Designing a minibinder against a DUF465 domain-containing protein

The target is a DUF465 domain-containing protein from Alphaproteobacteria.

Target sequence: MLHALIADAQARLDEARRQLRLAAMNFDVPDEELLELRAKARNVYNELAALDRKKLKKGLFGFLKIG

Starting binder sequence: NLSEEEIRIIAQQILQNMFNELDEVEALIAEAEAAIEELEEEEEEEEEEEEEEEELEIAISYLSYLQSEASSLLQNIRRFLRRLASQ

Here is the predicted structure of the unmutated complex.
């Protein structure tokens, strides 16, 4: 479950980054649109980071329970 | 003497490196924004302490620096692309 959510968030981050790169390579794209694409990628990054924190907490809780 | 193909490969590598750098700076921006949000939540829940206000000011200054770096990287990427297109 958690691994699947992380994999999905990573794929969405990769796509958001790809869209930003394509937009940056197109001189007709205004700075305002680039700012929006940057913000979109950062939002997905934060979603992934939140999932990674959940995975870390579960690992630490398991470690403490074992030791 | 580099062949035309070798020059194209090098240019693509440079461009990839610049985009990778932008991704890294954007990640740092996202982390800085999250840290600022967390600090602001603590301020609302408790009376502000001098150390917390200073930490917030430092985080905001760092975020401003990172935003400038991201903007500069994008400008450099587009400048490099314009040079390649003018060949």
């Amino acid at each position: 479950m958690l691994h699947a959510l992380i994999a999905d968030a990573q794929a969405r981050l990769d796509e958001a980054r790809r869209q930003l790169r394509l937009a940056a390579m197109n001189f007709d794209v205004p700075d305002e649109e680039l700012l929006e694409l940057r913000a979109k990628a950062r939002n997905v990054y934060n979603e992934l980071a939140a999932l990674d924190r959940k995975k870390l907490k579960k690992g630490l809780f398991g470690f403490l329970k074992i030791g | 003497n580099l062949s035309e193909e070798e020059i194209r490969i090098i240019a693509q590598q440079i461009l990839q490196n610049m985009f990778n750098e932008l991704d890294e700076v954007e990640a740092l921006i996202a982390e800085a924004e999250a840290a600022i949000e967390e600090l602001e939540e603590e301020e609302e829940e408790e009376e502000e302490e001098e150390e917390e206000e200073e930490e917030l000011e430092i985080a905001i200054s760092y975020l401003s620096y990172l935003q400038s770096e991201a903007s500069s990287l994008l400008q450099n990427i587009r400048r490099f692309l314009r040079r390649l297109a003018s060949q």

All structures and binding outcomes here are computer predictions, and none has been measured.

1. In the binder's first helix, Glu26 rests against target Arg38 and forms salt bridges with it and Arg42. What does Glu26→Asp do to the starting design? The variant is expected to be a stronger binder and becomes the parent sequence, the basis for further mutations. Asp26 keeps both salt bridges and packs against both arginines, although binder Gln67 loses its hydrogen bond to target Arg38. The shorter side chain probably holds the same charge in a snugger fit.

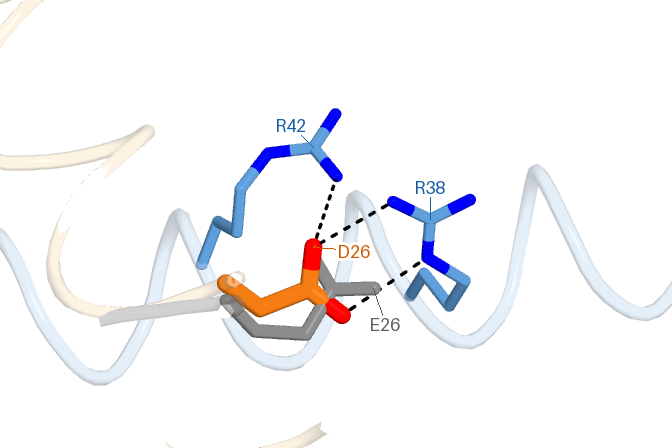
Glu26→Asp beside target Arg38 and Arg42, with the old side chain gray, the new one orange and target residues blue. Each close-up shows one of several predicted models, with close polar atoms joined by dashes; the description keeps to bonds found in a majority of the models.

2. Binder Asp26 now pairs with those two arginines, and its neighbor Ala27 lies against target Tyr45. What follows from Asp26→Gln with Ala27→Val? A much weaker binder is expected, with no reliable placement on the target. Neutral glutamine cannot form salt bridges, which is a likely cause, but the valine may contribute too.

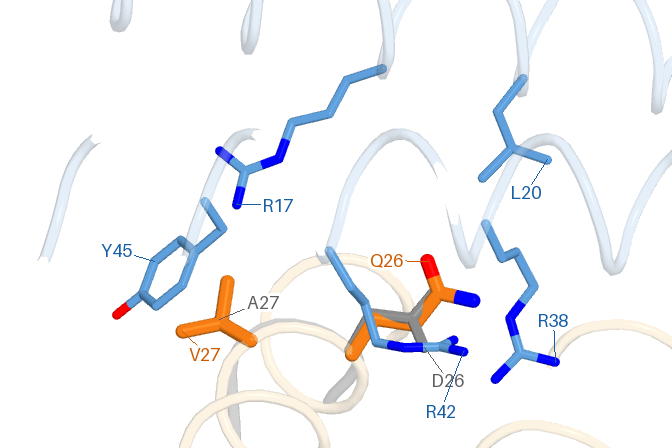
Asp26→Gln and Ala27→Val overlaid on the parent pose, near target Arg38, Arg42 and Tyr45.

3. Binder Glu31 packs against target Tyr45 and hydrogen-bonds to it, while Leu74, in the binder's second helix, contacts target Leu34. How do Glu31→Tyr and Leu74→Phe fare together? This variant is expected to bind far more weakly, and its bound arrangement is uncertain. Losing the carboxylate beside Tyr45 or crowding Leu34 with a ring could each be responsible.

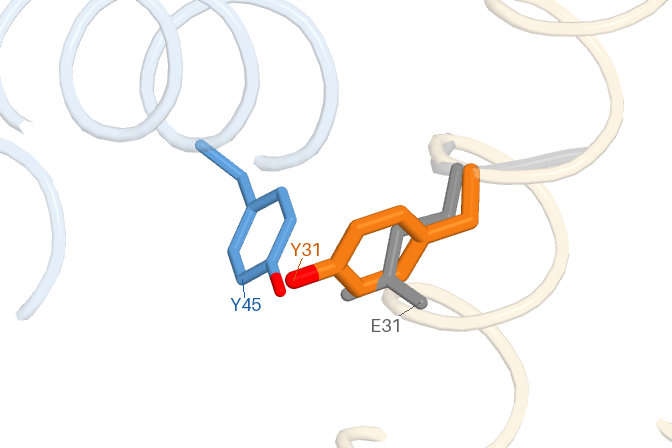
Glu31→Tyr overlaid on the parent pose, beside target Tyr45.

4. In the binder's first helix, Asp23 leans on target Arg17 and forms a salt bridge with target Arg21, while Ile29 lies along target Arg42. What happens with Asp23→Gly and Ile29→Leu? Predicted binding is much weaker, and no clear pose emerges. Glycine removes a charge and tends to loosen helices, while leucine alters the shape offered to Arg42. Either might explain the loss.

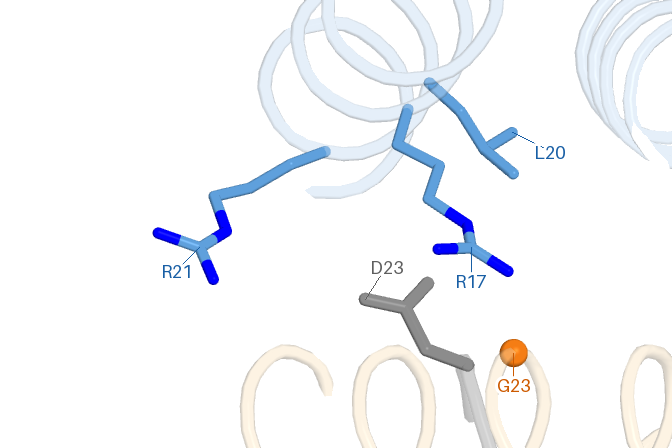
Asp23→Gly with target Arg17, Leu20 and Arg21.

5. What if the binder's only mutation is Asp23→Thr, at that same contact with target Arg17 and Arg21? The result is expected to be a far weaker binder, whose position on the target is unresolved. Here the loss belongs to position 23 alone. Threonine is polar but uncharged, which suggests that these arginines need a negative partner, though its branching may also strain the helix.

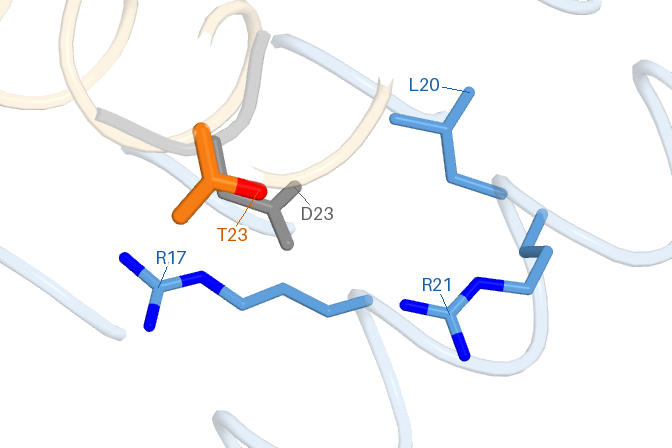
Asp23→Thr with target Arg17, Leu20 and Arg21.

6. Binder Glu31 hydrogen-bonds to target Tyr45, and binder Glu33 only grazes target Arg42. What comes of Glu31→Asp with Glu33→Ile? The pair is expected to weaken binding greatly and leaves no dependable pose. One mutation shortens an acid, and the other removes a negative charge near an arginine. The second is the larger chemical change, but this variant cannot separate them.

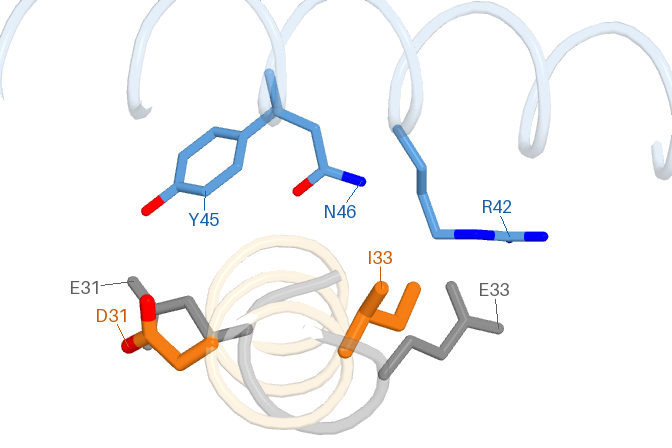
Glu31→Asp and Glu33→Ile overlaid on the parent pose, near target Arg42, Tyr45 and Asn46.

7. From the binder's second helix, Arg78 hydrogen-bonds to the backbone of target Ala24, Asn26 and Val29, forms a salt bridge with target Asp31, and rests on target Phe27 and Leu34. Binder Ala85 just brushes Phe27. What is the effect of Arg78→Met with Ala85→Val? A much weaker binder is expected, and its contacts cannot be assigned. Methionine offers a long side chain without arginine's charge or hydrogen-bond donors, a plausible cause, although the valine's share is unknown.

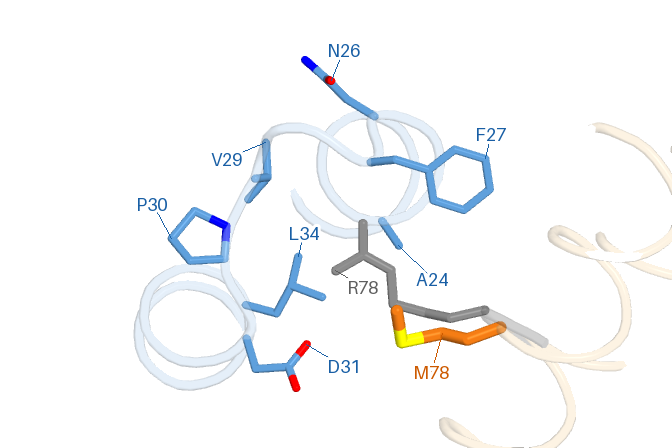
Arg78→Met overlaid on the parent pose, among target Ala24, Asn26, Phe27, Val29 and Asp31.

8. How does the binder respond to Arg78→Asn alone, facing the same target backbone and target Asp31? This variant is expected to be far weaker than the parent sequence, with no settled pose. Asparagine can donate hydrogen bonds, but it is neutral and probably too short to reach the partners that arginine spans.

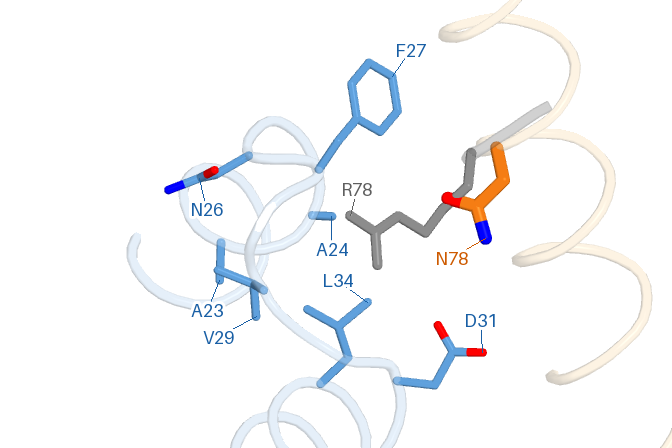
Arg78→Asn overlaid on the parent pose, among target Ala24, Asn26, Val29 and Asp31.

9. Binder Leu22 lightly touches target Leu20 and Arg38, and binder Leu74 sits against target Leu34. What do Leu22→Glu and Leu74→Val produce? They are expected to give a much weaker binder, which cannot be placed with confidence. Even near an arginine, glutamate may be costly in a partly nonpolar spot, and valine may fall short of Leu34.

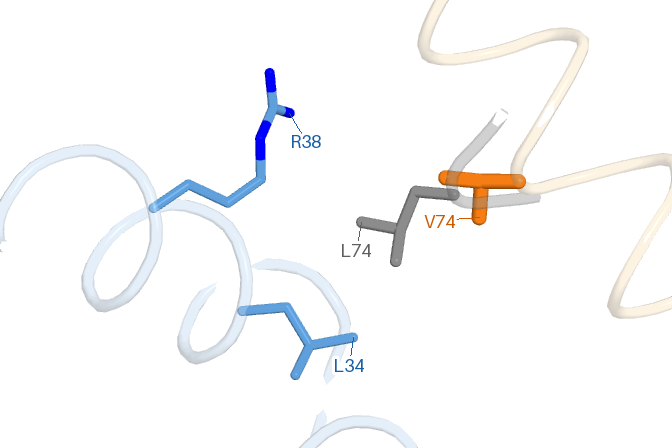
Leu74→Val overlaid on the parent pose, near target Leu34 and Arg38.

10. Binder Leu81 nestles against target Met25 and Phe27, while binder Glu31 hydrogen-bonds to target Tyr45. Where does Glu31→Met with Leu81→Phe leave the design? It is expected to be a far weaker binder. Phe81 retains both neighbors, but Met31 loses the hydrogen bond and scarcely reaches Tyr45. Packing also disappears between binder Asp26 and target Arg38, and between binder Ala30 and target Arg42. The first helix seems less well seated, through either mutation or both.

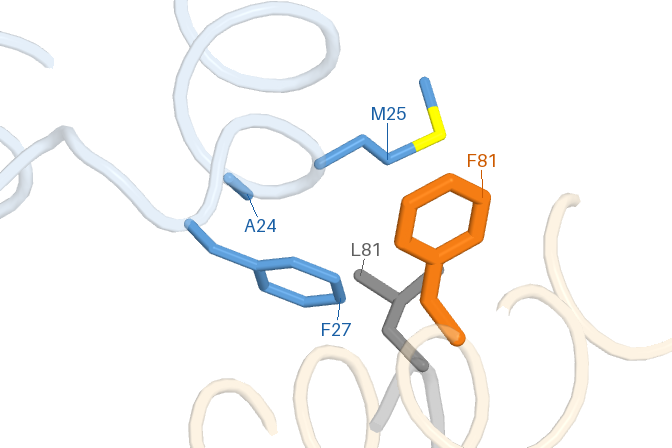
Leu81→Phe with target Ala24, Met25 and Phe27.

11. Binder Ile29 packs along target Arg42. Does Ile29→Tyr help or hurt? Binding is predicted to become much weaker, with no trustworthy pose. Aromatic rings can stack on arginine, but this one may be too bulky for the site and could disturb the nearby salt bridges of binder Asp26.

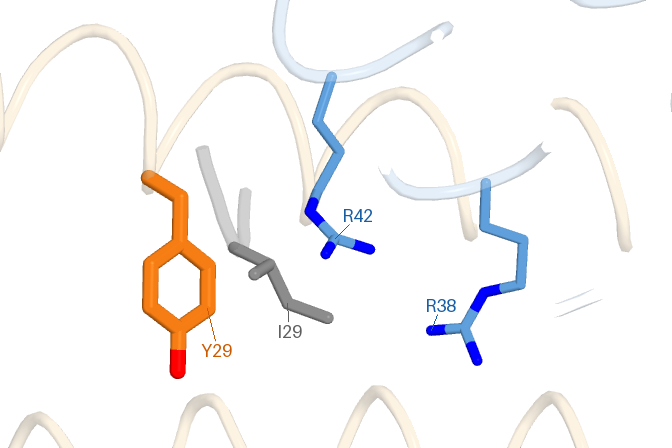
Ile29→Tyr overlaid on the parent pose, near target Arg38 and Arg42.

12. Leu15, in the binder's first helix, makes no lasting contact with the target. What does Leu15→Ser do? The variant is expected to be a much weaker binder, and its placement becomes uncertain. Interface contacts do not explain this. Perhaps the leucine supports the binder's own fold in a way that small, polar serine cannot.

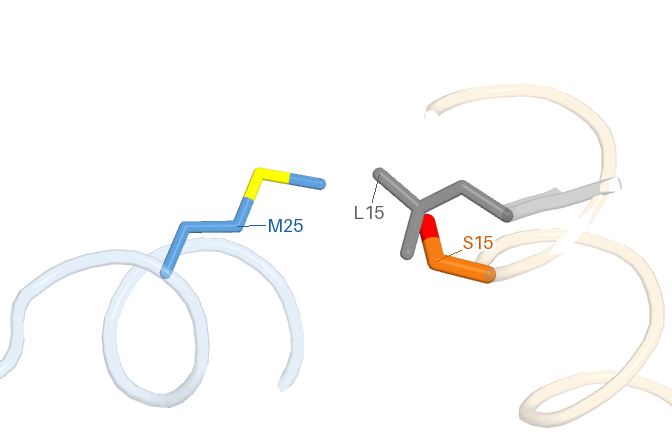
Leu15→Ser with target Met25.

13. Alongside its polar contacts, binder Arg78 packs against target Phe27 and Leu34. How does Arg78→Phe compare? A far weaker binder is expected, without a well-defined pose. A ring could suit those nonpolar neighbors, but it supplies neither the backbone hydrogen bonds nor the salt bridge, so nonpolar bulk appears insufficient here.

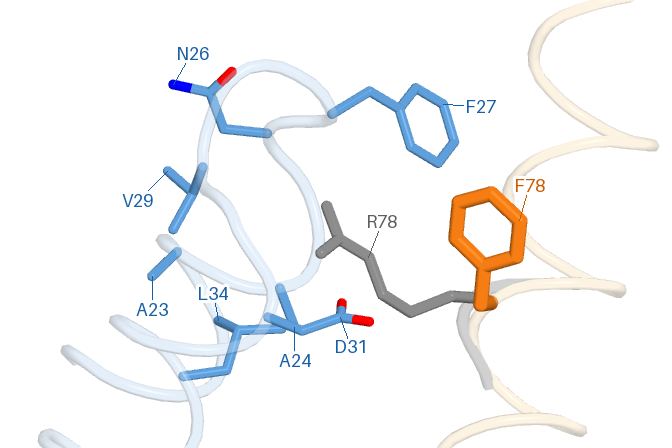
Arg78→Phe overlaid on the parent pose, among target Ala24, Phe27, Asp31 and Leu34.

14. Binder Ala27 and Glu31 both touch target Tyr45, the glutamate also through a hydrogen bond. What results from Ala27→Asp with Glu31→Asp? This variant is expected to be a stronger binder, and both mutations enter the parent sequence. Binder Asp27 gains a salt bridge with target Arg17 while staying against Tyr45, and binder Asp31 keeps the hydrogen bond and packing. The added bridge is a plausible reason, though neither mutation is tested alone. Since aspartate is tolerated at 31 here, suspicion in variant 6 shifts toward Glu33→Ile.

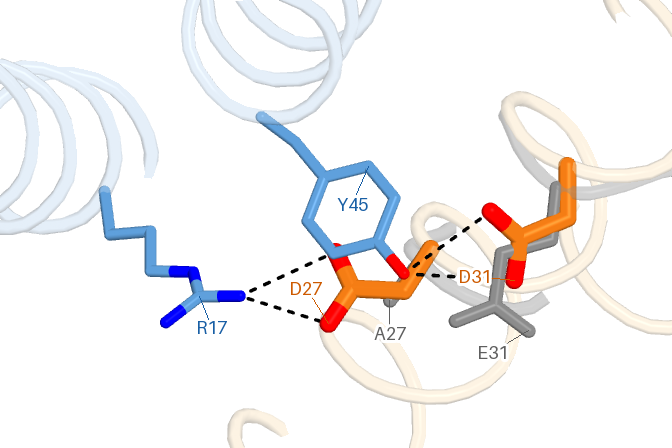
Ala27→Asp and Glu31→Asp with target Arg17 and Tyr45.

15. Binder Asp31 now supplies that hydrogen bond to target Tyr45. What happens with Asp31→Val? The variant is expected to be a weaker binder than the new parent sequence. Val31 makes only glancing contact with the tyrosine. As with methionine earlier, a nonpolar side chain seems a poor substitute for a carboxylate that can accept a hydrogen bond from the hydroxyl.

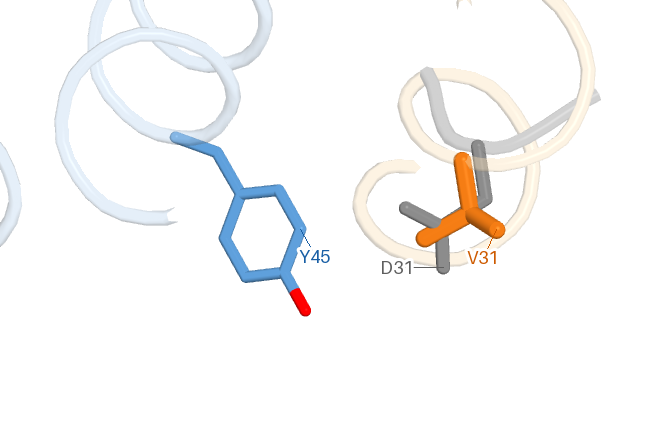
Asp31→Val beside target Tyr45.

16. Binder Arg78 still engages the target backbone and target Asp31, and binder Arg82 lies against target Phe27. How does Arg78→Val with Arg82→Tyr turn out? Much weaker binding is expected, and the new contacts are unresolved. Losing the polar network of Arg78 would probably be enough, given variants 8 and 13, so little can be inferred about tyrosine at 82.

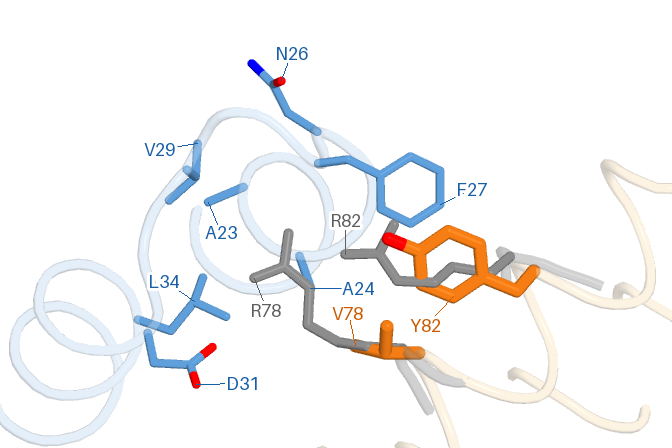
Arg78→Val and Arg82→Tyr overlaid on the parent pose, near target Asn26, Phe27, Asp31 and Leu34.

17. Binder Leu22 skims target Leu20 and Arg38, while binder Ala30 fits against target Arg42 and Tyr45. What follows from Leu22→Lys with Ala30→Gln? The pair is expected to make a far weaker binder, with no convincing pose. Lysine may be repelled by Arg38, and glutamine may overfill the space that alanine occupies. Their effects cannot be told apart.

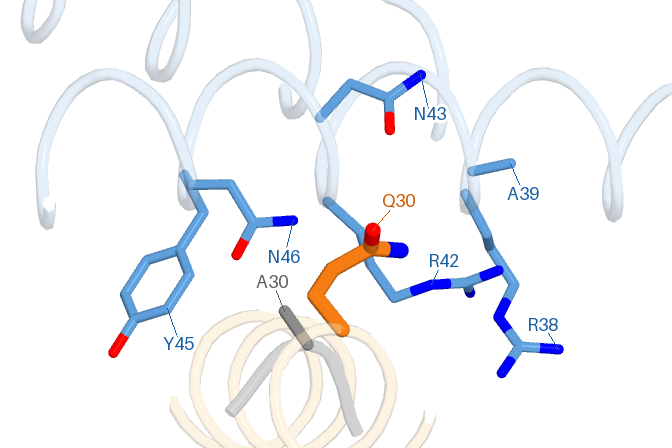
Ala30→Gln overlaid on the parent pose, near target Arg42, Tyr45 and Asn46.

18. Ala34 in the binder's first helix has no consistent target partner, and Ala70 in its second helix grazes target Arg38. What do Ala34→Arg and Ala70→Gly bring? A stronger binder is expected, and the parent sequence takes on both mutations. Binder Arg34 hydrogen-bonds to target Asn46, while Gly70 remains in faint contact with Arg38. The long arginine may help by extending the interface, but a contribution from glycine cannot be excluded.

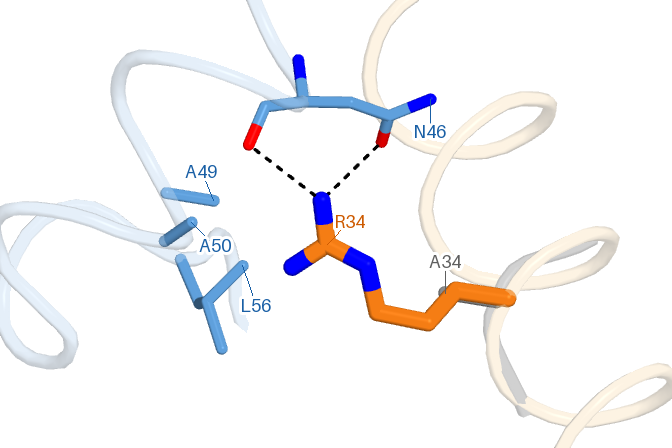
Ala34→Arg near target Asn46, Ala49 and Leu56, with the earlier binder overlaid on the new pose.

19. Binder Glu33 makes marginal contact with target Arg42, as does Ile58, in the binder's second helix, with target Phe61. What is the effect of Glu33→Ser with Ile58→Val? The variant is expected to be a much weaker binder and has no reliable pose. Such light contacts do not readily explain so large a loss. Variant 6 also removes Glu33, hinting that its charge matters, though serine and valine could also destabilize the helices.

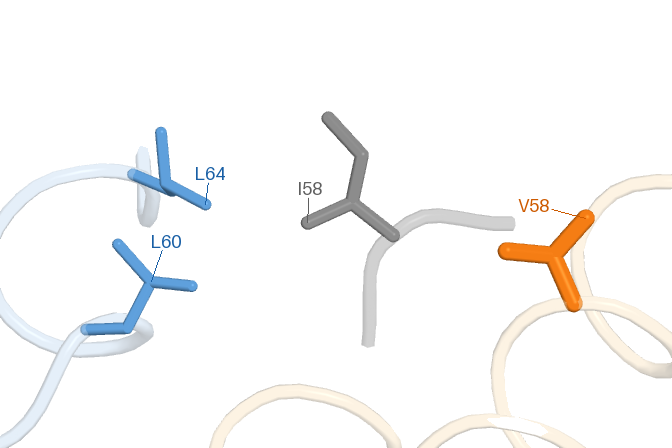
Ile58→Val overlaid on the parent pose, near target Leu60 and Leu64.

The best design overall is variant 18, which carries Glu26→Asp, Ala27→Asp, Glu31→Asp, Ala34→Arg and Ala70→Gly. It is expected to be a far stronger binder than the starting design, and its interface is modelled with confidence.

Final binder sequence: NLSEEEIRIIAQQILQNMFNELDEVDDLIADAERAIEELEEEEEEEEEEEEEEEELEIAISYLSYLQSEGSSLLQNIRRFLRRLASQ

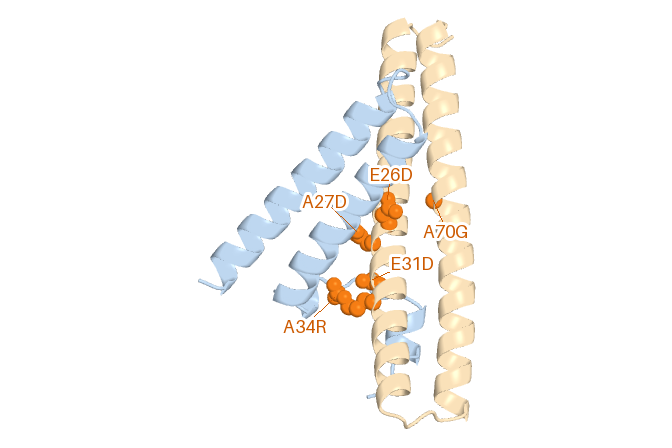
The final complex, with the target pale blue, the binder pale orange and side chains that differ from the start as orange spheres.

Against this target, the predictions favor an acidic face on the binder's first helix. Binder Asp23 and Asp27 pair with target Arg17, binder Asp26 bridges target Arg38 and Arg42, and binder Asp31 hydrogen-bonds to target Tyr45. At position 26, aspartate is preferred to glutamate. Around these acids, binder Phe19 covers target Arg21 and Ala24, and binder Leu22, Ile29 and the small Ala30 provide nonpolar packing along target Arg38, Arg42 and Tyr45. A long hydrogen-bond donor at binder position 34 can reach target Asn46.

On the second helix, the predictions most clearly favor arginine at binder position 78, where it joins the backbone in and beside a target loop to target Asp31. Further packing comes from binder Leu74 on target Leu34, binder Leu81 on target Met25 and Phe27, binder Arg82 on Phe27, and binder Tyr62 on target Leu60.

Single mutations in the binder argue against replacing Arg78, removing the acid at 23 or 31, placing tyrosine at 29, or trading Leu15 for serine despite its lack of a steady target contact. With less certainty, paired mutations also disfavor neutralizing binder position 26 or 33, adding charge at 22, enlarging Ala30 and resizing Leu74.